The binder covered a surface on the SPP1 family predicted phage head-tail adaptor from Sphingomonas where a glycine-rich loop runs into a short helix, next to a patch of strand residues. The binder was a 94-residue minibinder, and all of its structures and binding effects described here were predicted by computation, not measured.

Target sequence: MKPLSQPDLRHQLVALRATKVKDGKGGFTEQWTEIARPWAEVTGLGGRESVMNKVLEGVTVVRVRMWHRDDIDAPCRLRHGDRLFDIRSIDDPFGTRRELLIVADDQGTKAPR

Starting binder sequence: QRLLLFIVPRRRARRRARRLLRRHRRKSRRALRRYRREWRRDHDHDHDHDHDHDHRVRILGGFLTPAGFVLIAVNGDNLIFLLFTNNPYYNDSQ

The predicted pose of the binder on its target:
Amino acid sequence: MKPLSQPDLRHQLVALRATKVKDGKGGFTEQWTEIARPWAEVTGLGGRESVMNKVLEGVTVVRVRMWHRDDIDAPCRLRHGDRLFDIRSIDDPFGTRRELLIVADDQGTKAPR
Amino acid sequence: QRLLLFIVPRRRARRRARRLLRRHRRKSRRALRRYRREWRRDHDHDHDHDHDHDHRVRILGGFLTPAGFVLIAVNGDNLIFLLFTNNPYYNDSQ
């Protein structure tokens, strides 16, 4: 995997975080709020055995690379166009705090109404 | 239409492939005939008479999924899962 460079960051994503909102009945619902719009490289992960089951079931699995930042973590979601991805892993691939390597998929979100 | 290739050691994928083929065998026969023809047409150049059996690909079967049609083949010690899909995330323009 080559080091990430600025020209690779061709897709703007919307990063979302859930907050609890009172539902008026003494309970809570989740509301997803935009926290950032990072530019990223987005690549489908269709040829790996590790994601084969998901891909064969119609789940889109992507690798997302962006400059390192502290506000995006595993509970976040990433929106790309009309697709909404749950983050499955976040990694600092060299430990240098230069970039994030994110694996995400739309398994829980691929069929929203 | 895109073709995704998953190469999996037969030992690790044999049970899964057999289960999938049994489950979908009747529903997918027409589609299997279509995509088997498409696979053979696209790979005519691999039949060059070198007689290296380690490079031969044999089609075991196939089935339709929500992602597209899956063709299952074997090549020596590996199973090959071929997915014919229209998902745009698997093109070169990403």

In the starting model, L4, F6 and V8 on the binder's first strand lay along the target from G46 to V55. Binder R12 and R16 made polar contacts with the target's helix, while A67 and F81 packed against it. A binder loop carrying N87, Y89 and Y90 met the target around G44 and T60. Every replacement below was made in the binder, on the running best, which began as this design.

After Y89->T, the binder was predicted to hold the target more loosely than the running best did. Y89 had packed against target V42, T60, V62, H80, R83 and F85, hydrogen bonding to H80 and, backbone to backbone, to G44. The variant could not be placed reliably and was dropped. Threonine is probably too short to span a patch that broad.

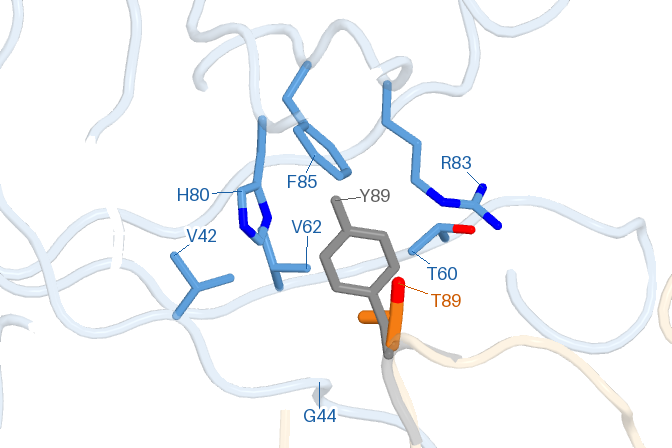
Binder Y89->T near target V42, V62, H80 and F85, with the old side chain gray, the new one orange and target residues blue. Only one of the repeated predictions is pictured each time, with dashes for its possible hydrogen bonds; the text counts only contacts that most of the models share.

Following F81->V/Y90->H, the modelled complex was less stable. F81 had rested on target M52, while Y90 had covered G44, G46 and V55 and hydrogen bonded to the V61 backbone. Both replacements shrank an aromatic contact residue, but the resulting pose was uncertain and neither could be blamed alone. Neither was kept.

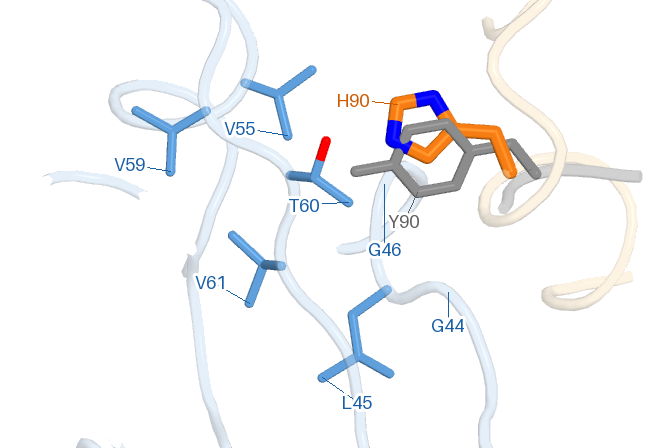
Binder Y90->H near target G44, G46, V55 and V61.

With I7->T/R23->K, predicted affinity increased, and the pair entered the running best. Neither original residue had a steady target contact; T7 only grazed target E49, and K23 made none. Elsewhere, binder P66 began to pack on target E57. The benefit may have been indirect, and it could not be assigned to either replacement.

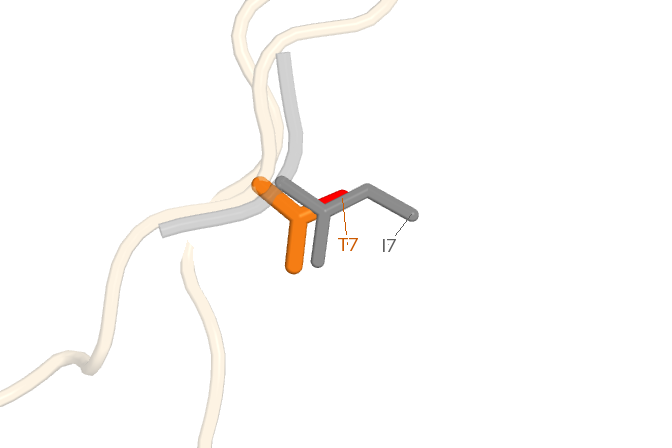
Binder I7->T, with no target residue near enough to draw.

In comparison to the running best, the binder carrying Y90->I showed a large loss of computed affinity. No dependable binding arrangement emerged, and the tyrosine stayed. Isoleucine is hydrophobic, but it has neither a flat ring to lay over the target's glycines nor a hydroxyl to offer the V61 backbone, and either lack could have mattered.

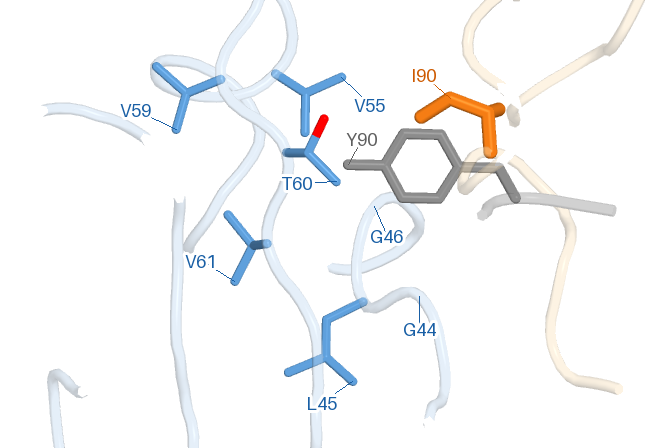
Binder Y90->I near target G44, G46, V55 and V61.

The L5->I variant was predicted to be better able to bind the target, and it became the running best. Leucine and isoleucine both merely brushed target G47, so the contacts did not explain the gain. Side chains that branch close to the backbone favor strands, and isoleucine may have steadied the one that presents binder L4 and F6.

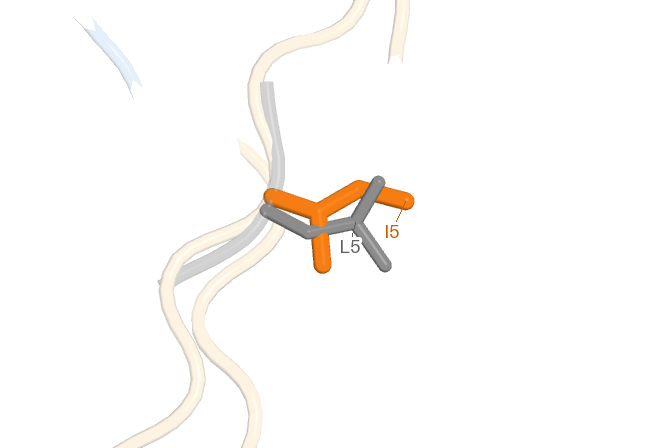
Binder L5->I, with no target residue within drawing range.

After H24->N/D42->R, the binder was expected to grip the target more tightly, and both replacements were carried forward. These positions lay in the binder's first helix and had no steady target contact before or after. The pair made the binder more positive, but the contacts gave no reason for the improvement.

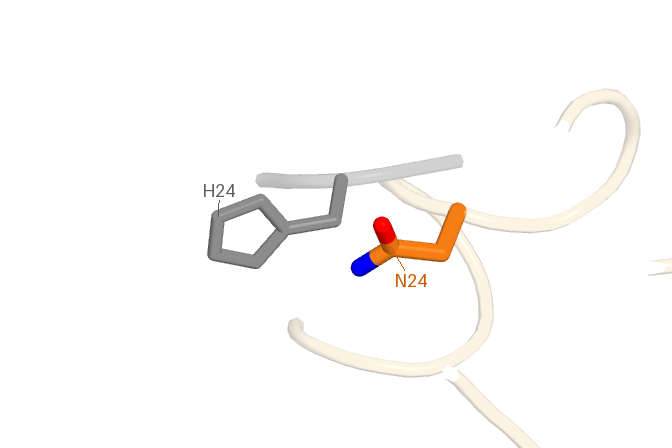
Binder H24->N, with no target residue close enough to show.

Following Y89->E, the predicted complex was far less stable. The variant had no trustworthy pose and was discarded. Glutamate might seem a match for target H80 and R83, but the tyrosine had also covered the nonpolar V42, V62 and F85. A carboxylate would probably be costly to bury there and could not replace the ring's packing.

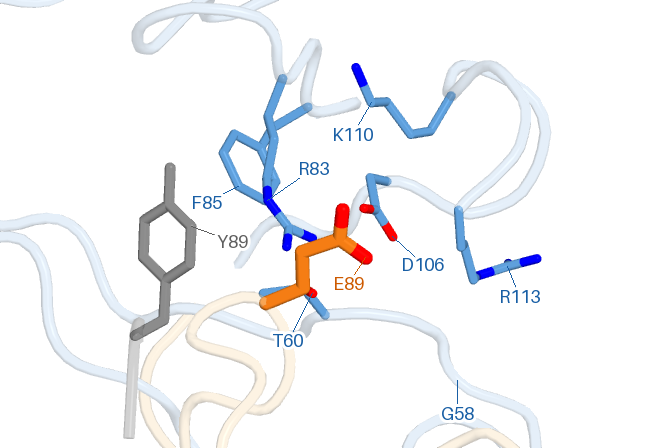
Binder Y89->E, laid onto the earlier design's pose, with target residues including T60, R83, F85 and K110.

With Y90->L, computed affinity fell steeply, so the running best was unchanged. Y90 had been packing on target G44, L45 and V55 and bonding to the V61 backbone, whereas the leucine variant's placement was unresolved. Together with the isoleucine result, this suggested that hydrophobic bulk alone was not enough here.

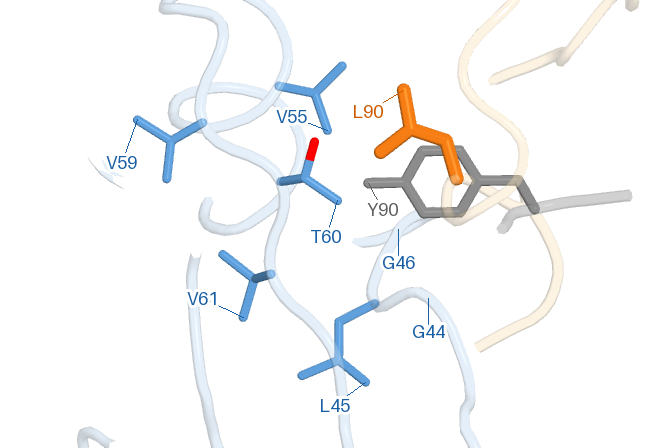
Binder Y90->L near target G44, L45, V55 and V61.

Compared with the running best, the binder carrying P9->E/Y89->K showed a large predicted loss of affinity. It could not be positioned with confidence and was set aside. P9 had only skimmed target E49, so glutamate there risked bringing like charges together. Lysine removed the Y89 ring and put a positive charge toward target R83. The earlier single replacements made position 89 the likelier cause, though this pair did not isolate it.

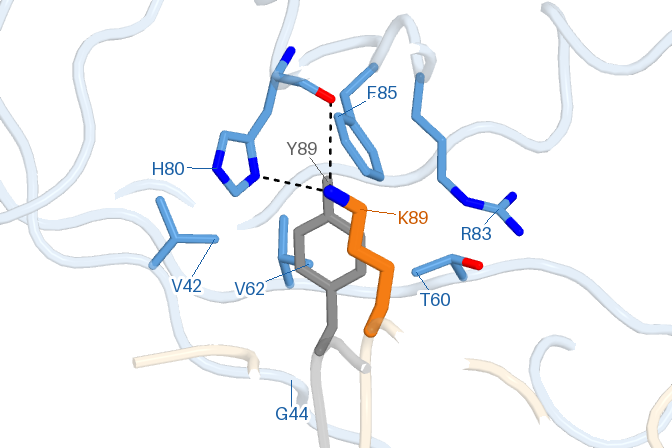
Binder Y89->K near target V42, V62, H80, R83 and F85.

The N75->R variant bound the target better in the prediction and became the running best. Position 75, on the binder's third strand, had no steady target contact with either side chain. The replacement again added positive charge away from the interface, but the contacts left the gain unexplained.

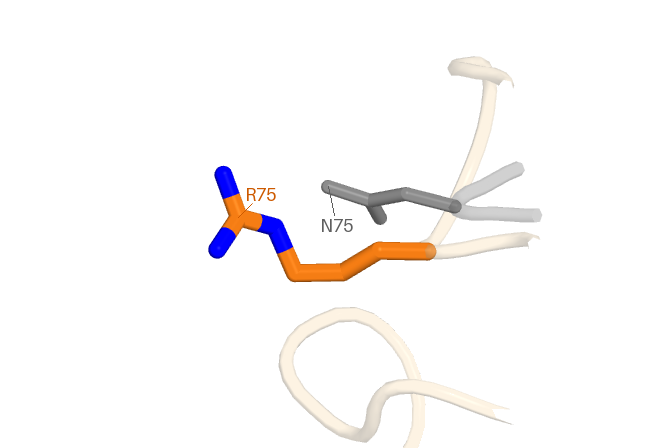
Binder N75->R, with no target residue near enough to appear.

After Y89->F/S93->D, the binder was modelled as holding the target much more loosely, and the pair was rejected. F89 preserved the tyrosine's packing and the backbone bond to target G44 but, lacking a hydroxyl, lost the bond to H80. D93 gave up serine's faint touch on target G47. Binder A67 and L83 also left target L56, while F81 moved onto it. The hydroxyl may have mattered, although the new aspartate could also have contributed.

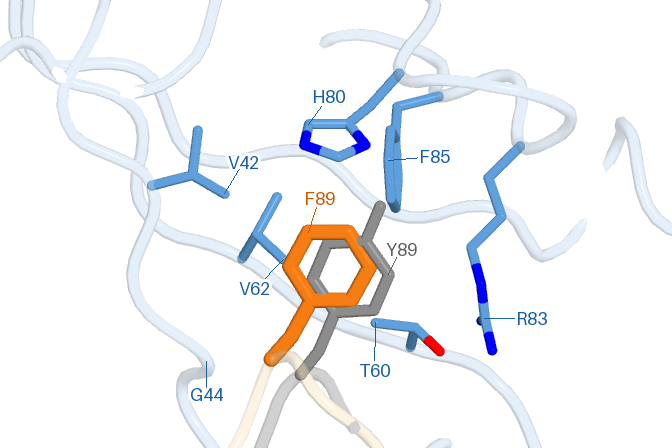
Binder Y89->F near target V42, G44, H80 and F85.

Following L4->M/R16->N, the computed complex was less stable, and neither replacement was retained. Methionine packed on target G46 just as leucine had. Asparagine, much shorter than arginine, no longer hydrogen bonded to target N53. That missing bond was the more visible explanation, though the two effects were not separated.

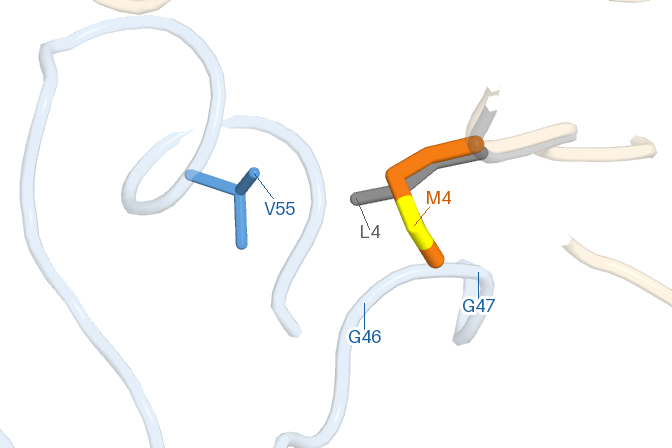
Binder L4->M near target G46, G47 and V55.

With V8->I/A67->V, expected affinity dropped sharply, and the running best stood. I8 kept valine's contacts with target E49 and M52, but V67 packed on G58 where alanine had packed on L56. Binder T65 lost the hydrogen bond it had been making to the L56 backbone, and binder L83 lost its packing on that residue. Each replacement added little bulk, but the clustering of losses around L56 hinted at crowding at position 67.

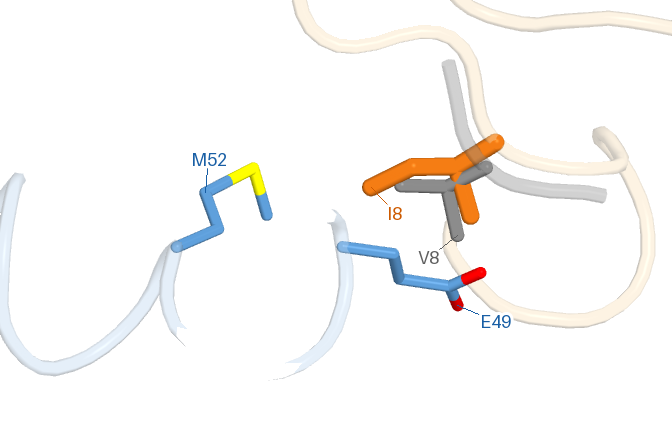
Binder V8->I near target E49 and M52.

Relative to the running best, the binder carrying F6->Q/N24->L showed a large loss of predicted affinity and was not kept. F6 had lain across target G46, G47, R48, M52 and V55. Glutamine hydrogen bonded to the E49 backbone but packed only on E49 and M52. The bond from binder T65 to target L56 and the packing of binder Y90 on target L45 also disappeared. Position 24 remained out of contact, so the likelier reading was that a new hydrogen bond could not repay the ring's lost coverage.

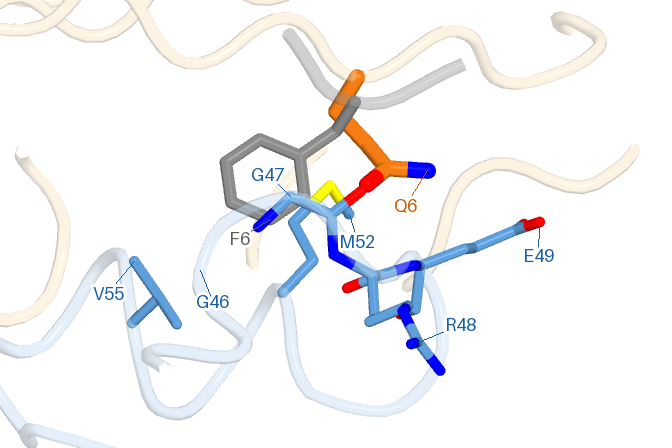
Binder F6->Q near target G46, G47, E49, M52 and V55.

The F6->Q/V8->S variant was predicted to be far less able to bind, and it too was dropped. Q6 packed on target G47, E49 and M52, while S8 lost valine's hold on M52 and hardly reached E49. Binder L4 picked up G47, but the salt bridge from binder R12 to target E49 broke, and binder Y90 left L45. Making both strand positions polar probably stripped away the nonpolar cover that suited M52.

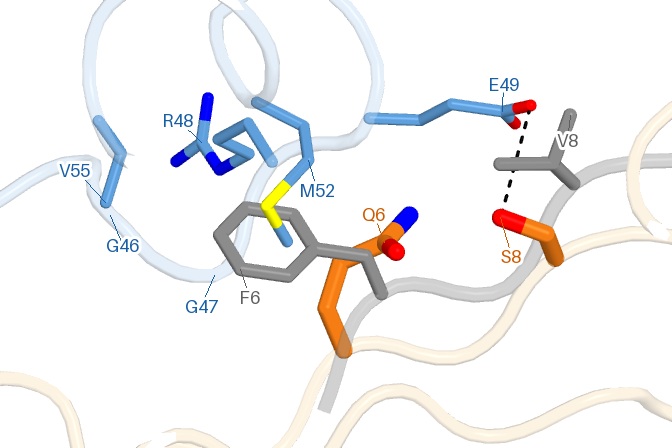
Binder F6->Q/V8->S near target G47, E49, M52 and V55.

After F6->D/F81->L, the binder was expected to hold on far more loosely than the running best, which stayed in place. D6 touched only target M52, L81 lost phenylalanine's contact with that methionine, and binder R12 no longer paired with target E49. Removing both rings from around M52 plausibly weakened the packing, and aspartate may also have been repelled by E49.

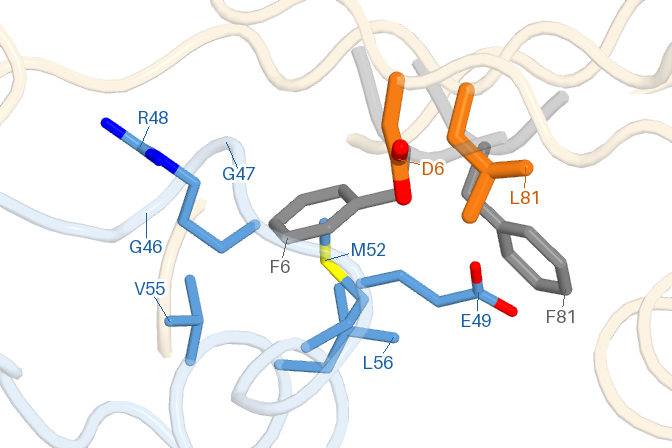
Binder F6->D/F81->L near target E49, M52, V55 and L56.

Following Y90->H, this time alone, the modelled complex was much less stable, and tyrosine was retained. In the running best, Y90 packed on target G44, L45, G46 and V55 and hydrogen bonded to the backbone of V59 and V61. Histidine made only glancing contact with G46 and V55. Although aromatic and able to hydrogen bond, it was apparently too short for the job.

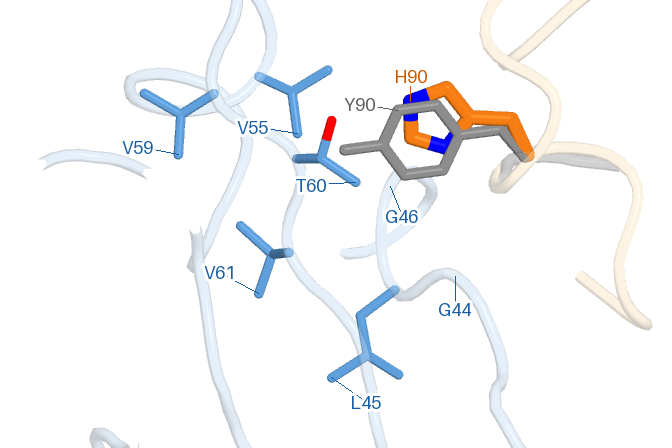
Binder Y90->H near target G44, G46, V55, V59 and V61.

With L83->F, predicted affinity decreased greatly, and the leucine was kept. The larger ring added target V55 to the existing contact with L56. However, binder T65 lost its bond to the L56 backbone, and binder P66 and A67 came off target E57 and L56, respectively. Phenylalanine probably wedged that neighboring binder segment away from the target.

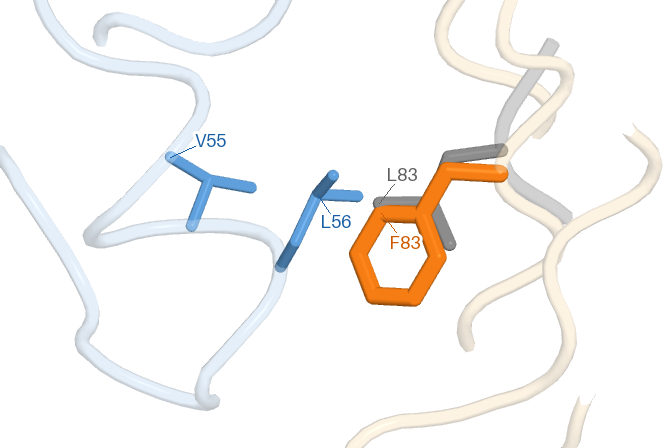
Binder L83->F near target V55 and L56.

In comparison to the running best, the binder carrying L4->F/Y89->F showed a large loss of computed affinity and was not adopted. F4 packed on target G46 as leucine had. F89 kept the G44 backbone bond and gained target H11, but lost T60, R83 and the hydrogen bond to H80. Binder F6 left target R48, the T65 bond to L56 broke, P66 slid from E57 to G58, and F81 picked up L56. Both variants with F89 thus lacked the H80 bond and fared much worse, which suggested a role for the hydroxyl without isolating it.

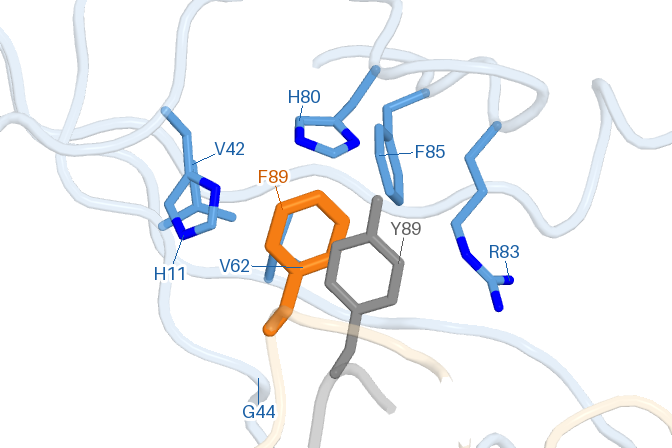
Binder Y89->F near target H11, V42, V62, H80 and F85.

The best design overall carried L5->I/I7->T/R23->K/H24->N/D42->R/N75->R. It was predicted to bind far better than the start, with a confidently modelled interface.

Final binder sequence: QRLLIFTVPRRRARRRARRLLRKNRRKSRRALRRYRREWRRRHDHDHDHDHDHDHRVRILGGFLTPAGFVLIAVRGDNLIFLLFTNNPYYNDSQ

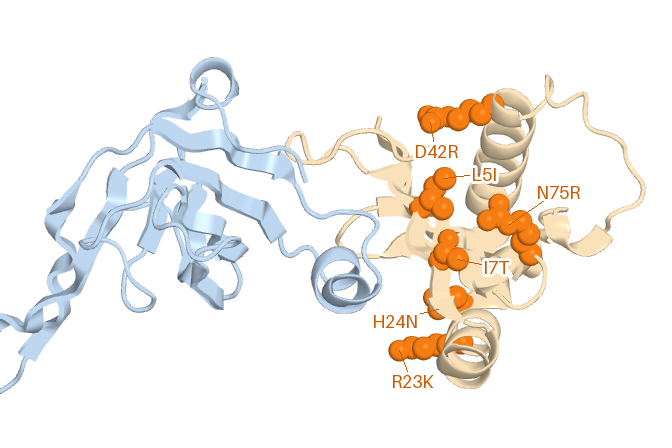
The final complex, with the target pale blue, the binder pale orange and side chains that differ from the start as orange spheres.

On this target, the predictions favored tyrosine at binder positions 89 and 90. The first covered the target patch around V42, V62 and F85 and bonded to H80, and the second lay over G44 to G46 and reached the V59 and V61 backbone. Shorter, aliphatic or charged substitutes tried in this loop all fared worse. The predictions also favored keeping binder F6 across the glycine-rich loop, V8 and F81 against target M52, and the long arginines R12 and R16 toward target E49 and N53, although that evidence came from paired replacements. Around target L56, they favored the close fit of binder T65, P66, A67 and L83, and extra bulk there looked best avoided. Every predicted gain came from positions with little or no target contact, so the approach they supported was to preserve these interface side chains and vary the scaffold around them.